The target is a DUF2218 domain-containing protein from bacteria, and the site on it sets two chemical demands at once. Phe26, Val30, Phe43, Pro44, Phe45 and Val75 form a greasy patch that favors being covered by nonpolar or aromatic side chains. Around it lie charged and polar groups: Lys29, Arg40 and Arg71 carry positive charge, Glu31 and Glu33 negative charge, and His25, His28 and His79 can hydrogen-bond. A binder must bury the grease without leaving those charges unanswered.

Target sequence: MTLLAAHARVATPTPERYVTRLCKHFAHKVEVERDEGHGRIAFPFGTCTLDAEPDTLVMRVEGDDAEAVSRLEDVVTRHLHGFVPAGESLAVTWTAA

The binder is an antibody Fv, a heavy and a light variable domain, whose CDR loops make the contacts. H: marks heavy-chain residues and L: light-chain residues, numbered sequentially along each chain.

Starting antibody: VH: QVQLQQSGAELVRPGTSVKVSCKASGYDFTDYAIEWIKQRPGQGLEWIGVIWPDFDYVNYNEKFRVKATLTADKSSSTAYMQLSSLTSDDSAVYFCARARFRYWGQGTLVTVSA VL: DIVMTQAAPSVPVTPGESVSISCRSSKSVVNSFGHNSLFWFLQRPGQSPQVLIYRASNRYSGVPDRFSGSGSGTAFTLRISRVEAEDVGVYYCMQSVQPPLTFGSGTRLEIK

Predicted structure:
């Protein structure tokens, strides 16, 4: 079975904050593993990993097909945007791996 | 006071369709998936599938992939299950349950009679 | 599909005594986070199923402590101590480690 993958590198001065916020949000919905600066979220249609690098949030998704990857991208991006403070924006561009 | 209120019993003819509703209250509907379960009279429990309103995602037991269609209306906090091409094998009580199964609807009896 | 087997279709009990109900799975129900994804339910006549246990051994709030779950991997037990008349019904195990979610065939608890 071949997994498809994509990633996004998001410029932000607070990458660990977003790892924490996303993981805490999804933890009451799905299984989540969180470590210092790292998160893994097991959605029913694939997985998302989150890594805080200096001034960068790295988001990676893996799924069984293109539809699963697209759904992962949409869900993660929508929720990330929901945590962005008023008057700020984050550019999210997904790149196939 | 989480509650799942299901629509009433249905008596229907073979070859027709039926739509069962499951109205959720007492919590944010998008926070939890809704599971659907079939129980034939005097028999055990079968999982039909799950709908995740927040993810716009449905997953079916393959046995029910053609038989059942799961949808949800976020604005009314209501999940739906449509059963198509009904036969006597579809006569059962159908339950909805919230993810993690703490809360169940009261069940909807569907009787398919010629 | 993971097959869930409850070998005993019924178990008679005298009120006040203890019983154990067994459940086995055809594959491990341990998820990628190390949790046993195993539920126990009671269905009383004419009612919806009621969850008792999640993750093999954790009681939901409001479930009496005379219900306890144990086991891991592929073998699980629900123990009911000091059985009361209201415990009569059918007990099901269920795995949620992978779709399709599957139930055991049920074990009916009967008062002698």
């Amino acid at each position: 079975m071949t997994l498809l993958a994509a990633h996004a590198r998001v410029a932000t001065p607070t990458p660990e904050r977003y790892v924490t916020r996303l993981c805490k949000h999804f933890a009451h919905k799905v299984e989540v593993e969180r470590d210092e600066g790292h998160g893994r979220i097991a959605f029913p249609f694939g997985t998302c990993t989150l890594d805080a690098e200096p001034d960068t949030l790295v988001m990676r998704v893996e799924g069984d097909d293109a539809e699963a990857v697209s759904r992962l991208e949409d869900v993660v991006t929508r929720h990330l945007h929901g945590f962005v403070p008023a008057g700020e924006s984050l550019a999210v561009t997904w790149t196939a791996a | 006071q989480v509650q799942l209120q299901q629509s009433g019993a249905e008596l229907v003819r073979p070859g027709t369709s039926v739509k069962v509703s499951c109205k959720a209250s007492g919590y944010d509907f998008t926070d939890y998936a809704i599971e659907w379960i079939k129980q034939r009279p005097g028999q055990g429990l079968e999982w039909i599938g799950v709908i995740w309103p927040d993810f716009d995602y449905v997953n079916y037991n393959e046995k029910f992939r053609v038989k059942a269609t799961l949808t949800a209306d976020k604005s009314s906090s209501t999940a739906y299950m449509q059963l198509s091409s009904l036969t006597s094998d579809d006569s059962a009580v159908y339950f909805c349950a919230r993810a993690r199964f703490r809360y169940w609807g009261q069940g909807t009896l569907v009787t398919v009679s010629a | 599909d993971i097959v869930m087997t409850q070998a005993a279709p019924s178990v008679p009990v005298t009120p006040g005594e203890s019983v154990s109900i067994s459940c086995r799975s055809s594959k491990s129900v341990v998820n990628s986070f190390g949790h046993n994804s195993l539920f126990w339910f009671l269905q009383r006549p004419g009612q919806s199923p009621q969850v008792l246990i999640y993750r093999a051994s954790n009681r939901y709030s409001g479930v009496p402590d005379r219900f306890s779950g144990s086991g891991s991997g592929t073998a699980f037990t629900l123990r009911i101590s000091r059985v009361e008349a209201e415990d009569v019904g059918v007990y099901y195990c269920m795995q949620s480690v992978q779709p399709p979610l599957t139930f055991g065939s049920g074990t009916r608890l009967e008062i002698k």

At the outset, H:Phe55 in CDR-H2 covered much of the greasy patch, while L:Phe33 in CDR-L1 lay along the target's strands. H:Asp31, H:Asp54 and L:Arg55 paired with target charges.

Nothing here was measured: the structures are computed, and each change in binding reflects how favorably a structure prediction model judged that mutant's interface. Each mutant was built on the parent sequence, meaning the best design up to that point.

## Mutant 1: H:D31N and H:R100Y

H:Asp31, in CDR-H1, lay against the target's His28 and formed a salt bridge with Lys29. H:Arg100, in CDR-H3, made only marginal contact with Ala27, Lys29 and Val30. The two swaps were made together.

This mutant was expected to reduce affinity sharply, so the parent sequence stood. Neither new side chain settled into a reliable modelled position. Asparagine has no charge to offer Lys29, which may have contributed, but the pair cannot be separated.

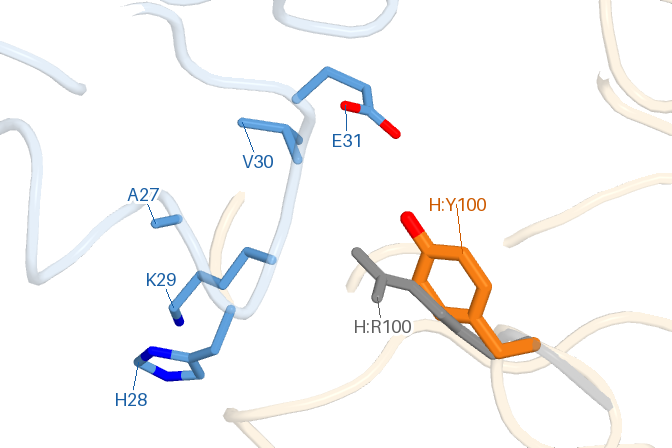
H:R100Y near the target's Lys29, Val30 and Glu31, with the old side chain in gray, the new one in orange and target residues in blue. Only one of the repeated predictions is pictured each time, with dashes for its possible hydrogen bonds; some don't hold up in repeat predictions, and the text doesn't count them.

## Mutant 2: L:F33W

L:Phe33, in CDR-L1, rested on target residues Glu31, Val32, Glu33, Arg40 and Ala42. The swap exchanged its ring for tryptophan's larger one.

Affinity was predicted to fall, and the swap was dropped. The model gave Trp33 no dependable placement. The likeliest reason is size: the space that held phenylalanine may not admit a bulkier ring.

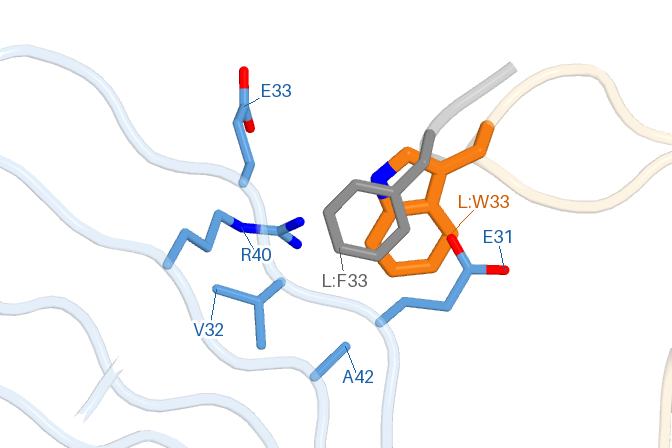
L:F33W beside the target's Glu31, Val32, Glu33, Arg40 and Ala42.

## Mutant 3: H:W52Y

H:Trp52, in CDR-H2, sat against the target's Val30 and Pro44. Tyrosine keeps an aromatic ring but is smaller.

The swap was expected to enhance affinity, and it was carried forward. Tyr52 still lay on Pro44. Nearby, H:Asp54 gained a hydrogen bond to His25 and contact with Lys29, and the backbone of H:Asp56 bonded to Arg71. Perhaps the smaller ring let its neighbors sit closer to the target.

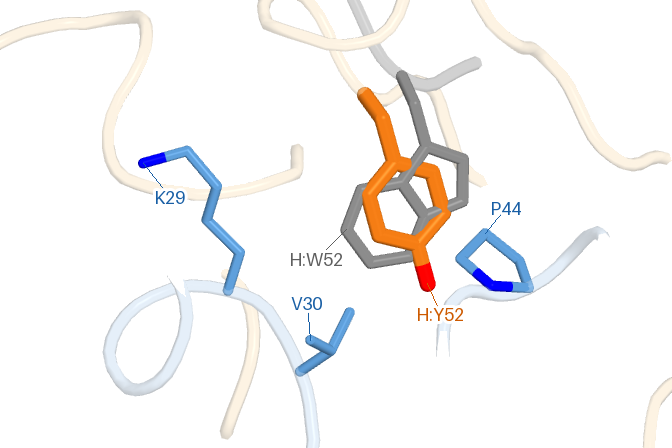
H:W52Y with the target's Lys29, Val30 and Pro44.

## Mutant 4: H:D31E

H:Asp31 now bonded to target Lys29 through its backbone, as well as through its side chain's salt bridge. Glutamate has the same charge on a longer side chain.

Predicted affinity was essentially unchanged, and the parent sequence was kept. Glu31 hydrogen-bonded to His28 and kept the backbone bond to Lys29, though the salt bridge was no longer seen. Retaining a negative charge beside these residues may explain the even result.

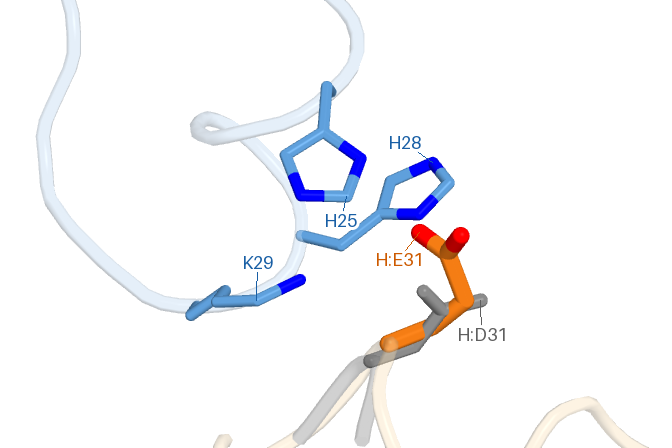
H:D31E near the target's His25, His28 and Lys29.

## Mutant 5: H:D56F

H:Asp56, in CDR-H2, reached the target only through its backbone, which hydrogen-bonded to Arg71. The swap put a large, greasy ring in place of a small, charged group.

A severe loss of affinity was predicted, and the swap was not kept. Phe56 had no trustworthy modelled position, and the bond to Arg71 was gone. A bulky nonpolar side chain probably suited this spot poorly.

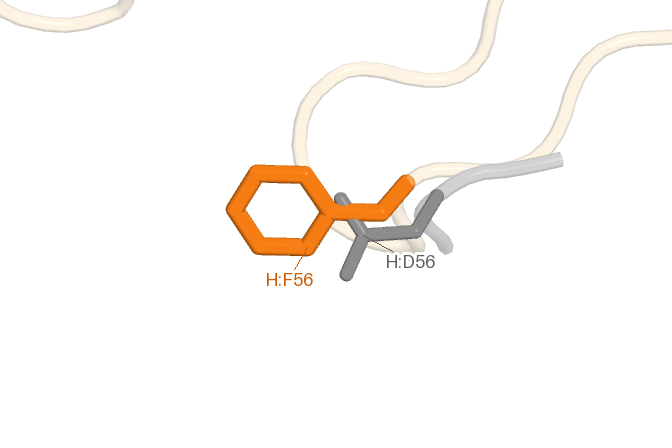
H:D56F, with no target residue close enough to be drawn.

## Mutant 6: H:D54Y

H:Asp54, in CDR-H2, was busy: its side chain hydrogen-bonded to the target's His25 and His79 and paired with Lys29, while its backbone bonded to Arg78. Tyrosine gives up the charge for a polar-tipped ring.

The model expected this swap to enhance affinity, and it joined the parent sequence. Tyr54 kept both histidine bonds and lay against Lys29 and His79, though H:Phe55 lost its contacts with Lys29 and Val75. A plausible reason is that tyrosine joins aromatic surface to a hydrogen-bonding group.

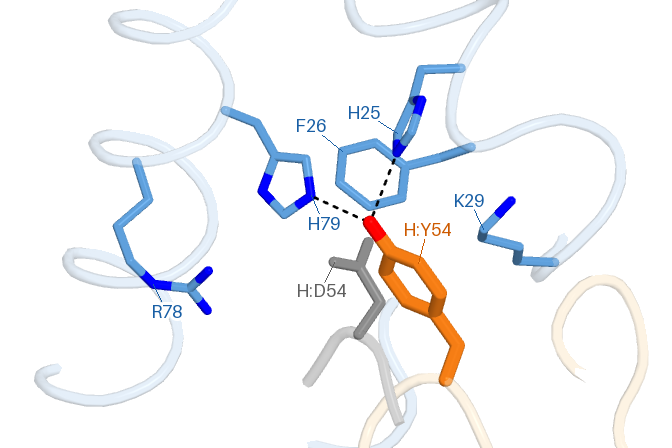
H:D54Y among the target's His25, Phe26, Lys29, Arg78 and His79.

## Mutant 7: H:Y54I

The new H:Tyr54 bonded to His25 and His79 and covered part of Lys29. Isoleucine is greasy, with neither a ring nor a polar group.

Affinity was expected to drop steeply, so Tyr54 stayed. Ile54 found no clear position in the model. It could not replace the histidine hydrogen bonds, which probably mattered here.

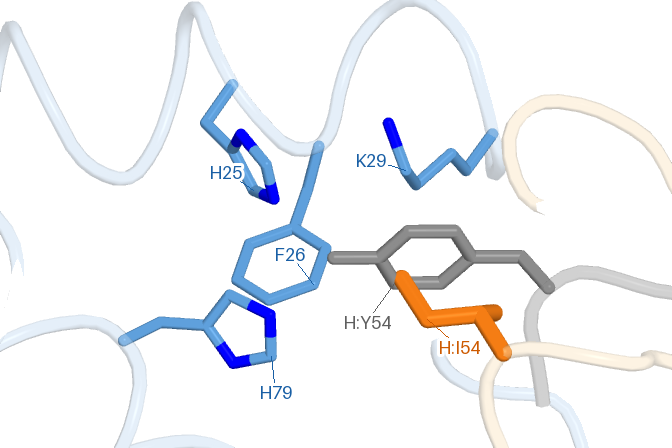
H:Y54I near the target's His25, Phe26, Lys29 and His79.

## Mutant 8: H:Y52T

H:Tyr52, carried forward earlier, lay against the target's Pro44. Threonine is much smaller and not aromatic.

This mutant, too, was predicted to bind far more weakly, and the parent sequence was unchanged. Thr52 could not be placed with confidence. Without a ring, it probably left Pro44 poorly covered.

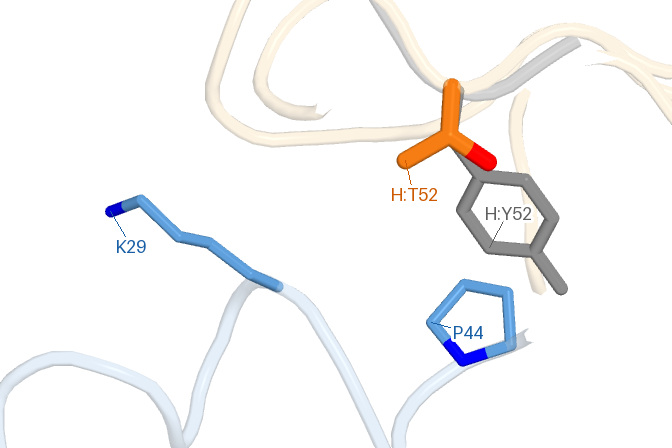
H:Y52T with the target's Lys29 and Pro44.

## Mutant 9: H:D31Y and L:F33E

H:Asp31 again touched His28 and paired with Lys29 on the target. L:Phe33 lay on Glu31, Glu33, Arg40 and Ala42. One swap removed a negative charge and the other introduced one.

Together they were expected to cut affinity heavily, and neither was kept. Both new side chains lacked a reliable position. Glu33 would bring negative charge close to the target's Glu31 and Glu33, a likely source of repulsion, but the two effects remain entangled.

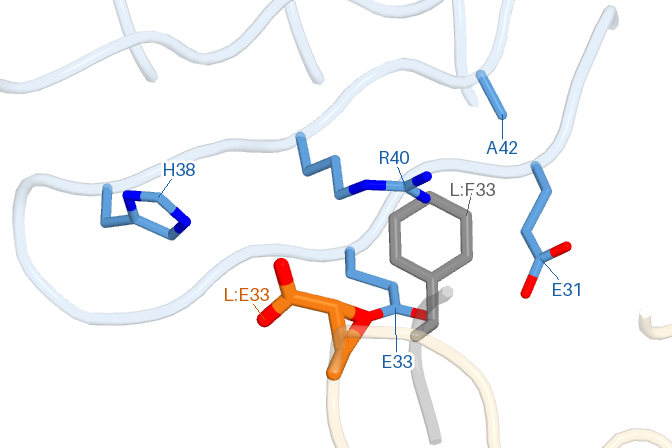
L:F33E near the target's Glu31, Glu33, His38, Arg40 and Ala42.

## Mutant 10: L:S32F

L:Ser32, in CDR-L1, only grazed the target's Arg40. Phenylalanine is far larger and aromatic.

Enhanced affinity was predicted, and Phe32 entered the parent sequence. Its ring lay against Arg40 and Thr47, and its backbone hydrogen-bonded to Arg40, while L:His35 lost a bond to Glu31. The added contact surface probably outweighed that loss.

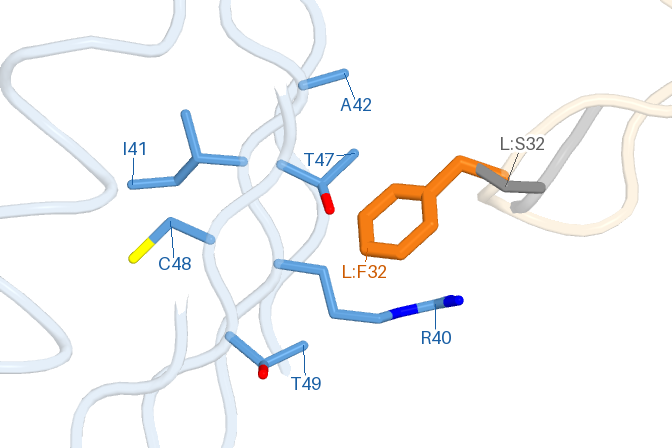
L:S32F beside the target's Arg40, Ile41, Ala42, Thr47, Cys48 and Thr49.

## Mutant 11: L:N31D and L:V97A

L:Asn31, in CDR-L1, hydrogen-bonded to the target's Glu31. L:Val97, in CDR-L3, had no lasting contact with the target. Both were changed at once.

The pair was expected to enhance affinity, and both swaps were carried forward. Yet neither Asp31 nor Ala97 held a lasting target contact. The gain appeared on the other chain, where H:Tyr32 now bonded to and lay against His28. The contacts do not explain how the swaps led to this, nor which one mattered.

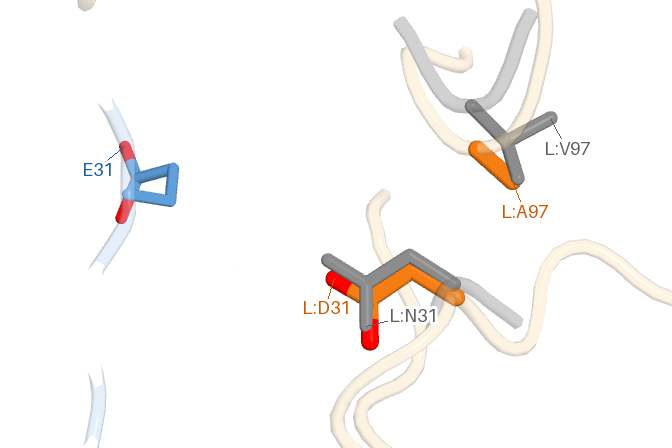
L:N31D and L:V97A, with the target's Glu31.

## Mutant 12: L:Q98A

L:Gln98, in CDR-L3, had no lasting contact with the target. Alanine trimmed it to a stub.

No real change in affinity was predicted, and Gln98 was retained. Ala98 made no lasting contact either, which fits a position that contributes little directly.

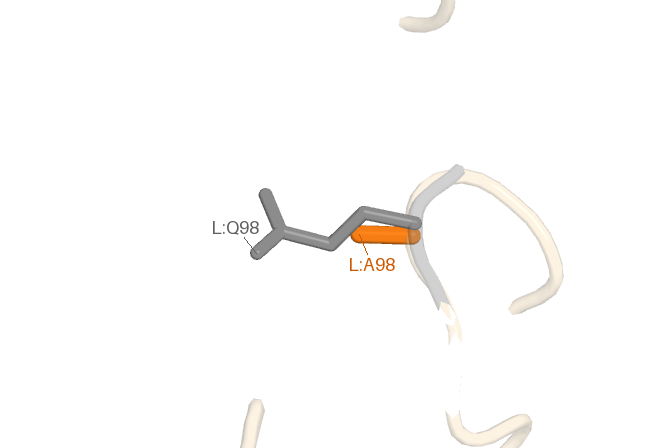
L:Q98A, with no target residue close enough to be drawn.

## Mutant 13: H:Y54D and L:F32S

H:Tyr54 bonded to the target's His25 and His79 and lay on Lys29. L:Phe32 covered Arg40 and Thr47. This double swap restored the starting residue at both positions.

Affinity was expected to fall sharply, and the parent sequence stood. Asp54 kept the histidine bonds and regained its salt bridge with Lys29. Ser32 kept only the backbone bond to Arg40, and L:His35 lost its contacts with Glu33. Loss of two aromatic surfaces is a reasonable explanation, though this mutant cannot apportion the blame.

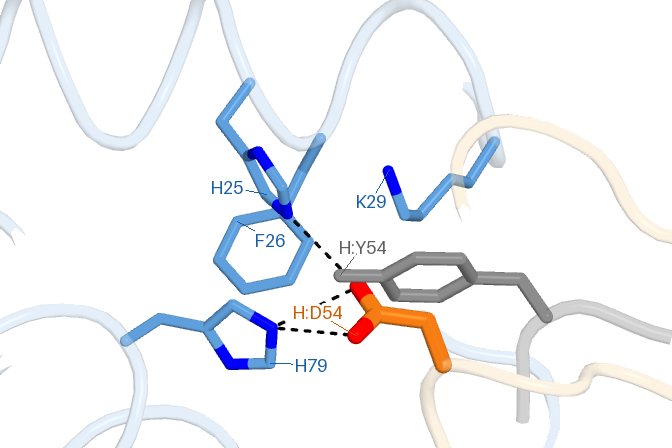
H:Y54D near the target's His25, Phe26, Lys29 and His79.

## Mutant 14: H:Y54D

Here the same H:Tyr54, with its two histidine bonds and its contact with Lys29, was replaced alone, leaving L:Phe32 in place.

A large loss of affinity was again predicted, so this swap is damaging by itself, whatever L:F32S added before. Asp54 bonded to His25 and His79, paired with Lys29 and gained a backbone bond to Arg78. Elsewhere, H:Phe55 lost Pro44 and H:Tyr32 lost its bond to His28. The salt bridge apparently did not make up for the missing ring.

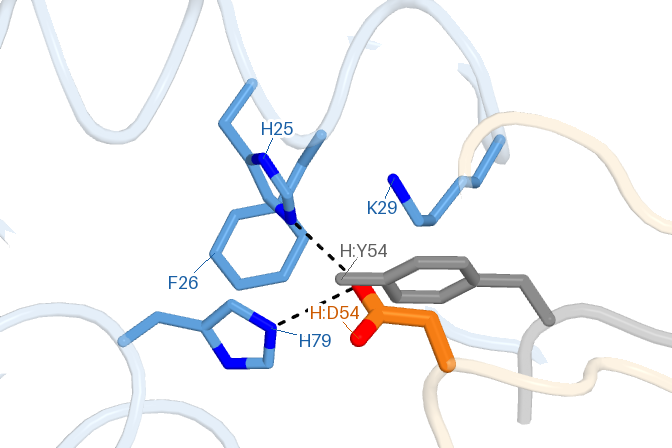
H:Y54D, as a single swap, near the target's His25, Phe26, Lys29 and His79.

## Mutant 15: H:F55L

H:Phe55, in CDR-H2, covered the target's Phe26, Val30, Phe43, Pro44 and Phe45. Leucine is also greasy, but smaller and without a ring.

The model expected much weaker binding, and Phe55 was kept. Leu55 touched only Pro44. Greasiness alone was probably not enough; the broad aromatic ring seems to be needed to cover the patch.

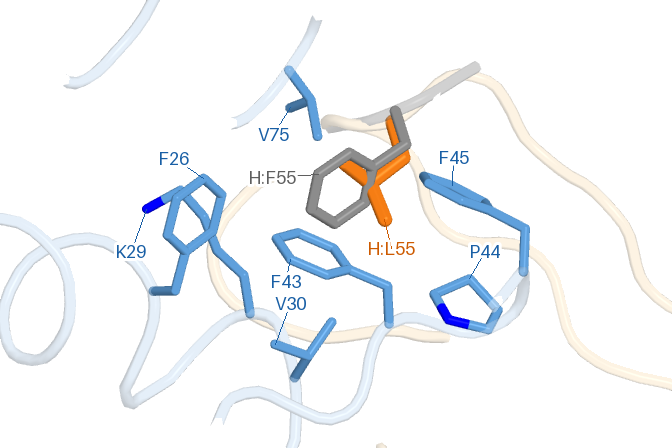
H:F55L with the target's Phe26, Lys29, Val30, Phe43, Pro44, Phe45 and Val75.

## Mutant 16: L:F32E

L:Phe32 lay on the target's Arg40 and Thr47. Glutamate offered a charge that could pair with Arg40.

Even so, affinity was predicted to fall steeply, and the swap was dropped. Glu32 did form the salt bridge with Arg40 and a hydrogen bond to Thr47. These polar contacts probably could not replace the ring's nonpolar surface.

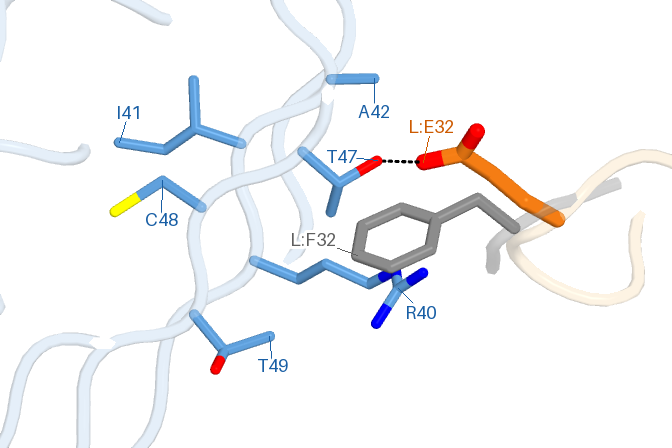
L:F32E beside the target's Arg40, Ile41, Ala42, Thr47, Cys48 and Thr49.

## Mutant 17: L:F33Y

L:Phe33 still lay across the target's Glu31, Val32, Glu33, Arg40 and Ala42. Tyrosine adds just one hydroxyl to the same ring.

That small addition was expected to reduce affinity greatly, and Phe33 remained. On paper, Tyr33 looked better: it kept every contact and added side-chain hydrogen bonds to the backbone of Glu31, Val32, Arg40 and Ala42. H:Tyr57 lost Arg71, but the contacts do not account for so large a drop.

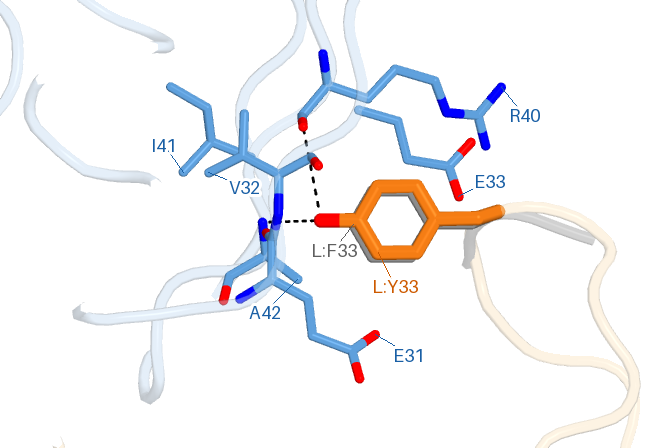
L:F33Y with the target's Glu31, Val32, Glu33, Arg40, Ile41 and Ala42.

## The best design

The best design overall was the parent sequence left after the last mutant. It carries H:W52Y, H:D54Y, L:S32F, L:N31D and L:V97A, and its predicted affinity is far better than the starting antibody's.

Final antibody: VH: QVQLQQSGAELVRPGTSVKVSCKASGYDFTDYAIEWIKQRPGQGLEWIGVIYPYFDYVNYNEKFRVKATLTADKSSSTAYMQLSSLTSDDSAVYFCARARFRYWGQGTLVTVSA VL: DIVMTQAAPSVPVTPGESVSISCRSSKSVVDFFGHNSLFWFLQRPGQSPQVLIYRASNRYSGVPDRFSGSGSGTAFTLRISRVEAEDVGVYYCMQSAQPPLTFGSGTRLEIK

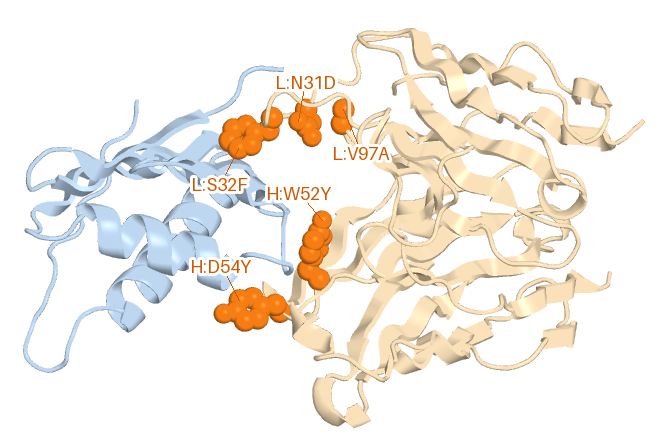
The whole final complex, with the target in pale blue, the binder in pale orange and the side chains that differ from the start as orange spheres.

## What this target wants from a binder

The predictions favor an aromatic core. H:Phe55 should stay phenylalanine over the greasy patch, since leucine lost most of its contacts. H:52 favors a mid-sized ring against Pro44: tyrosine was preferred to both tryptophan and threonine. H:54 favors tyrosine, which serves His25, His79 and Lys29 together; aspartate's charge and isoleucine's grease each fell short.

On the light chain, L:33 favors phenylalanine exactly, with tryptophan and tyrosine both disfavored. L:32 favors phenylalanine over Arg40 and Thr47, where glutamate failed despite its salt bridge.

Charge still matters at the rim. An acid at H:31, aspartate or glutamate, suits Lys29 and His28; its neutral replacements fared badly, but only alongside other swaps. H:Arg100 and L:Arg55 pair with the target's glutamates in the final model, though the first was tested only in a pair and the second never. A large greasy group at H:56 is best avoided. L:98 appears tolerant, and the benefit of L:N31D with L:V97A remains unassigned.

The broader lesson is that an extra hydrogen bond or salt bridge is not automatically a gain. At this site, the predictions favor well-fitted aromatic surface first, with charges matched around it.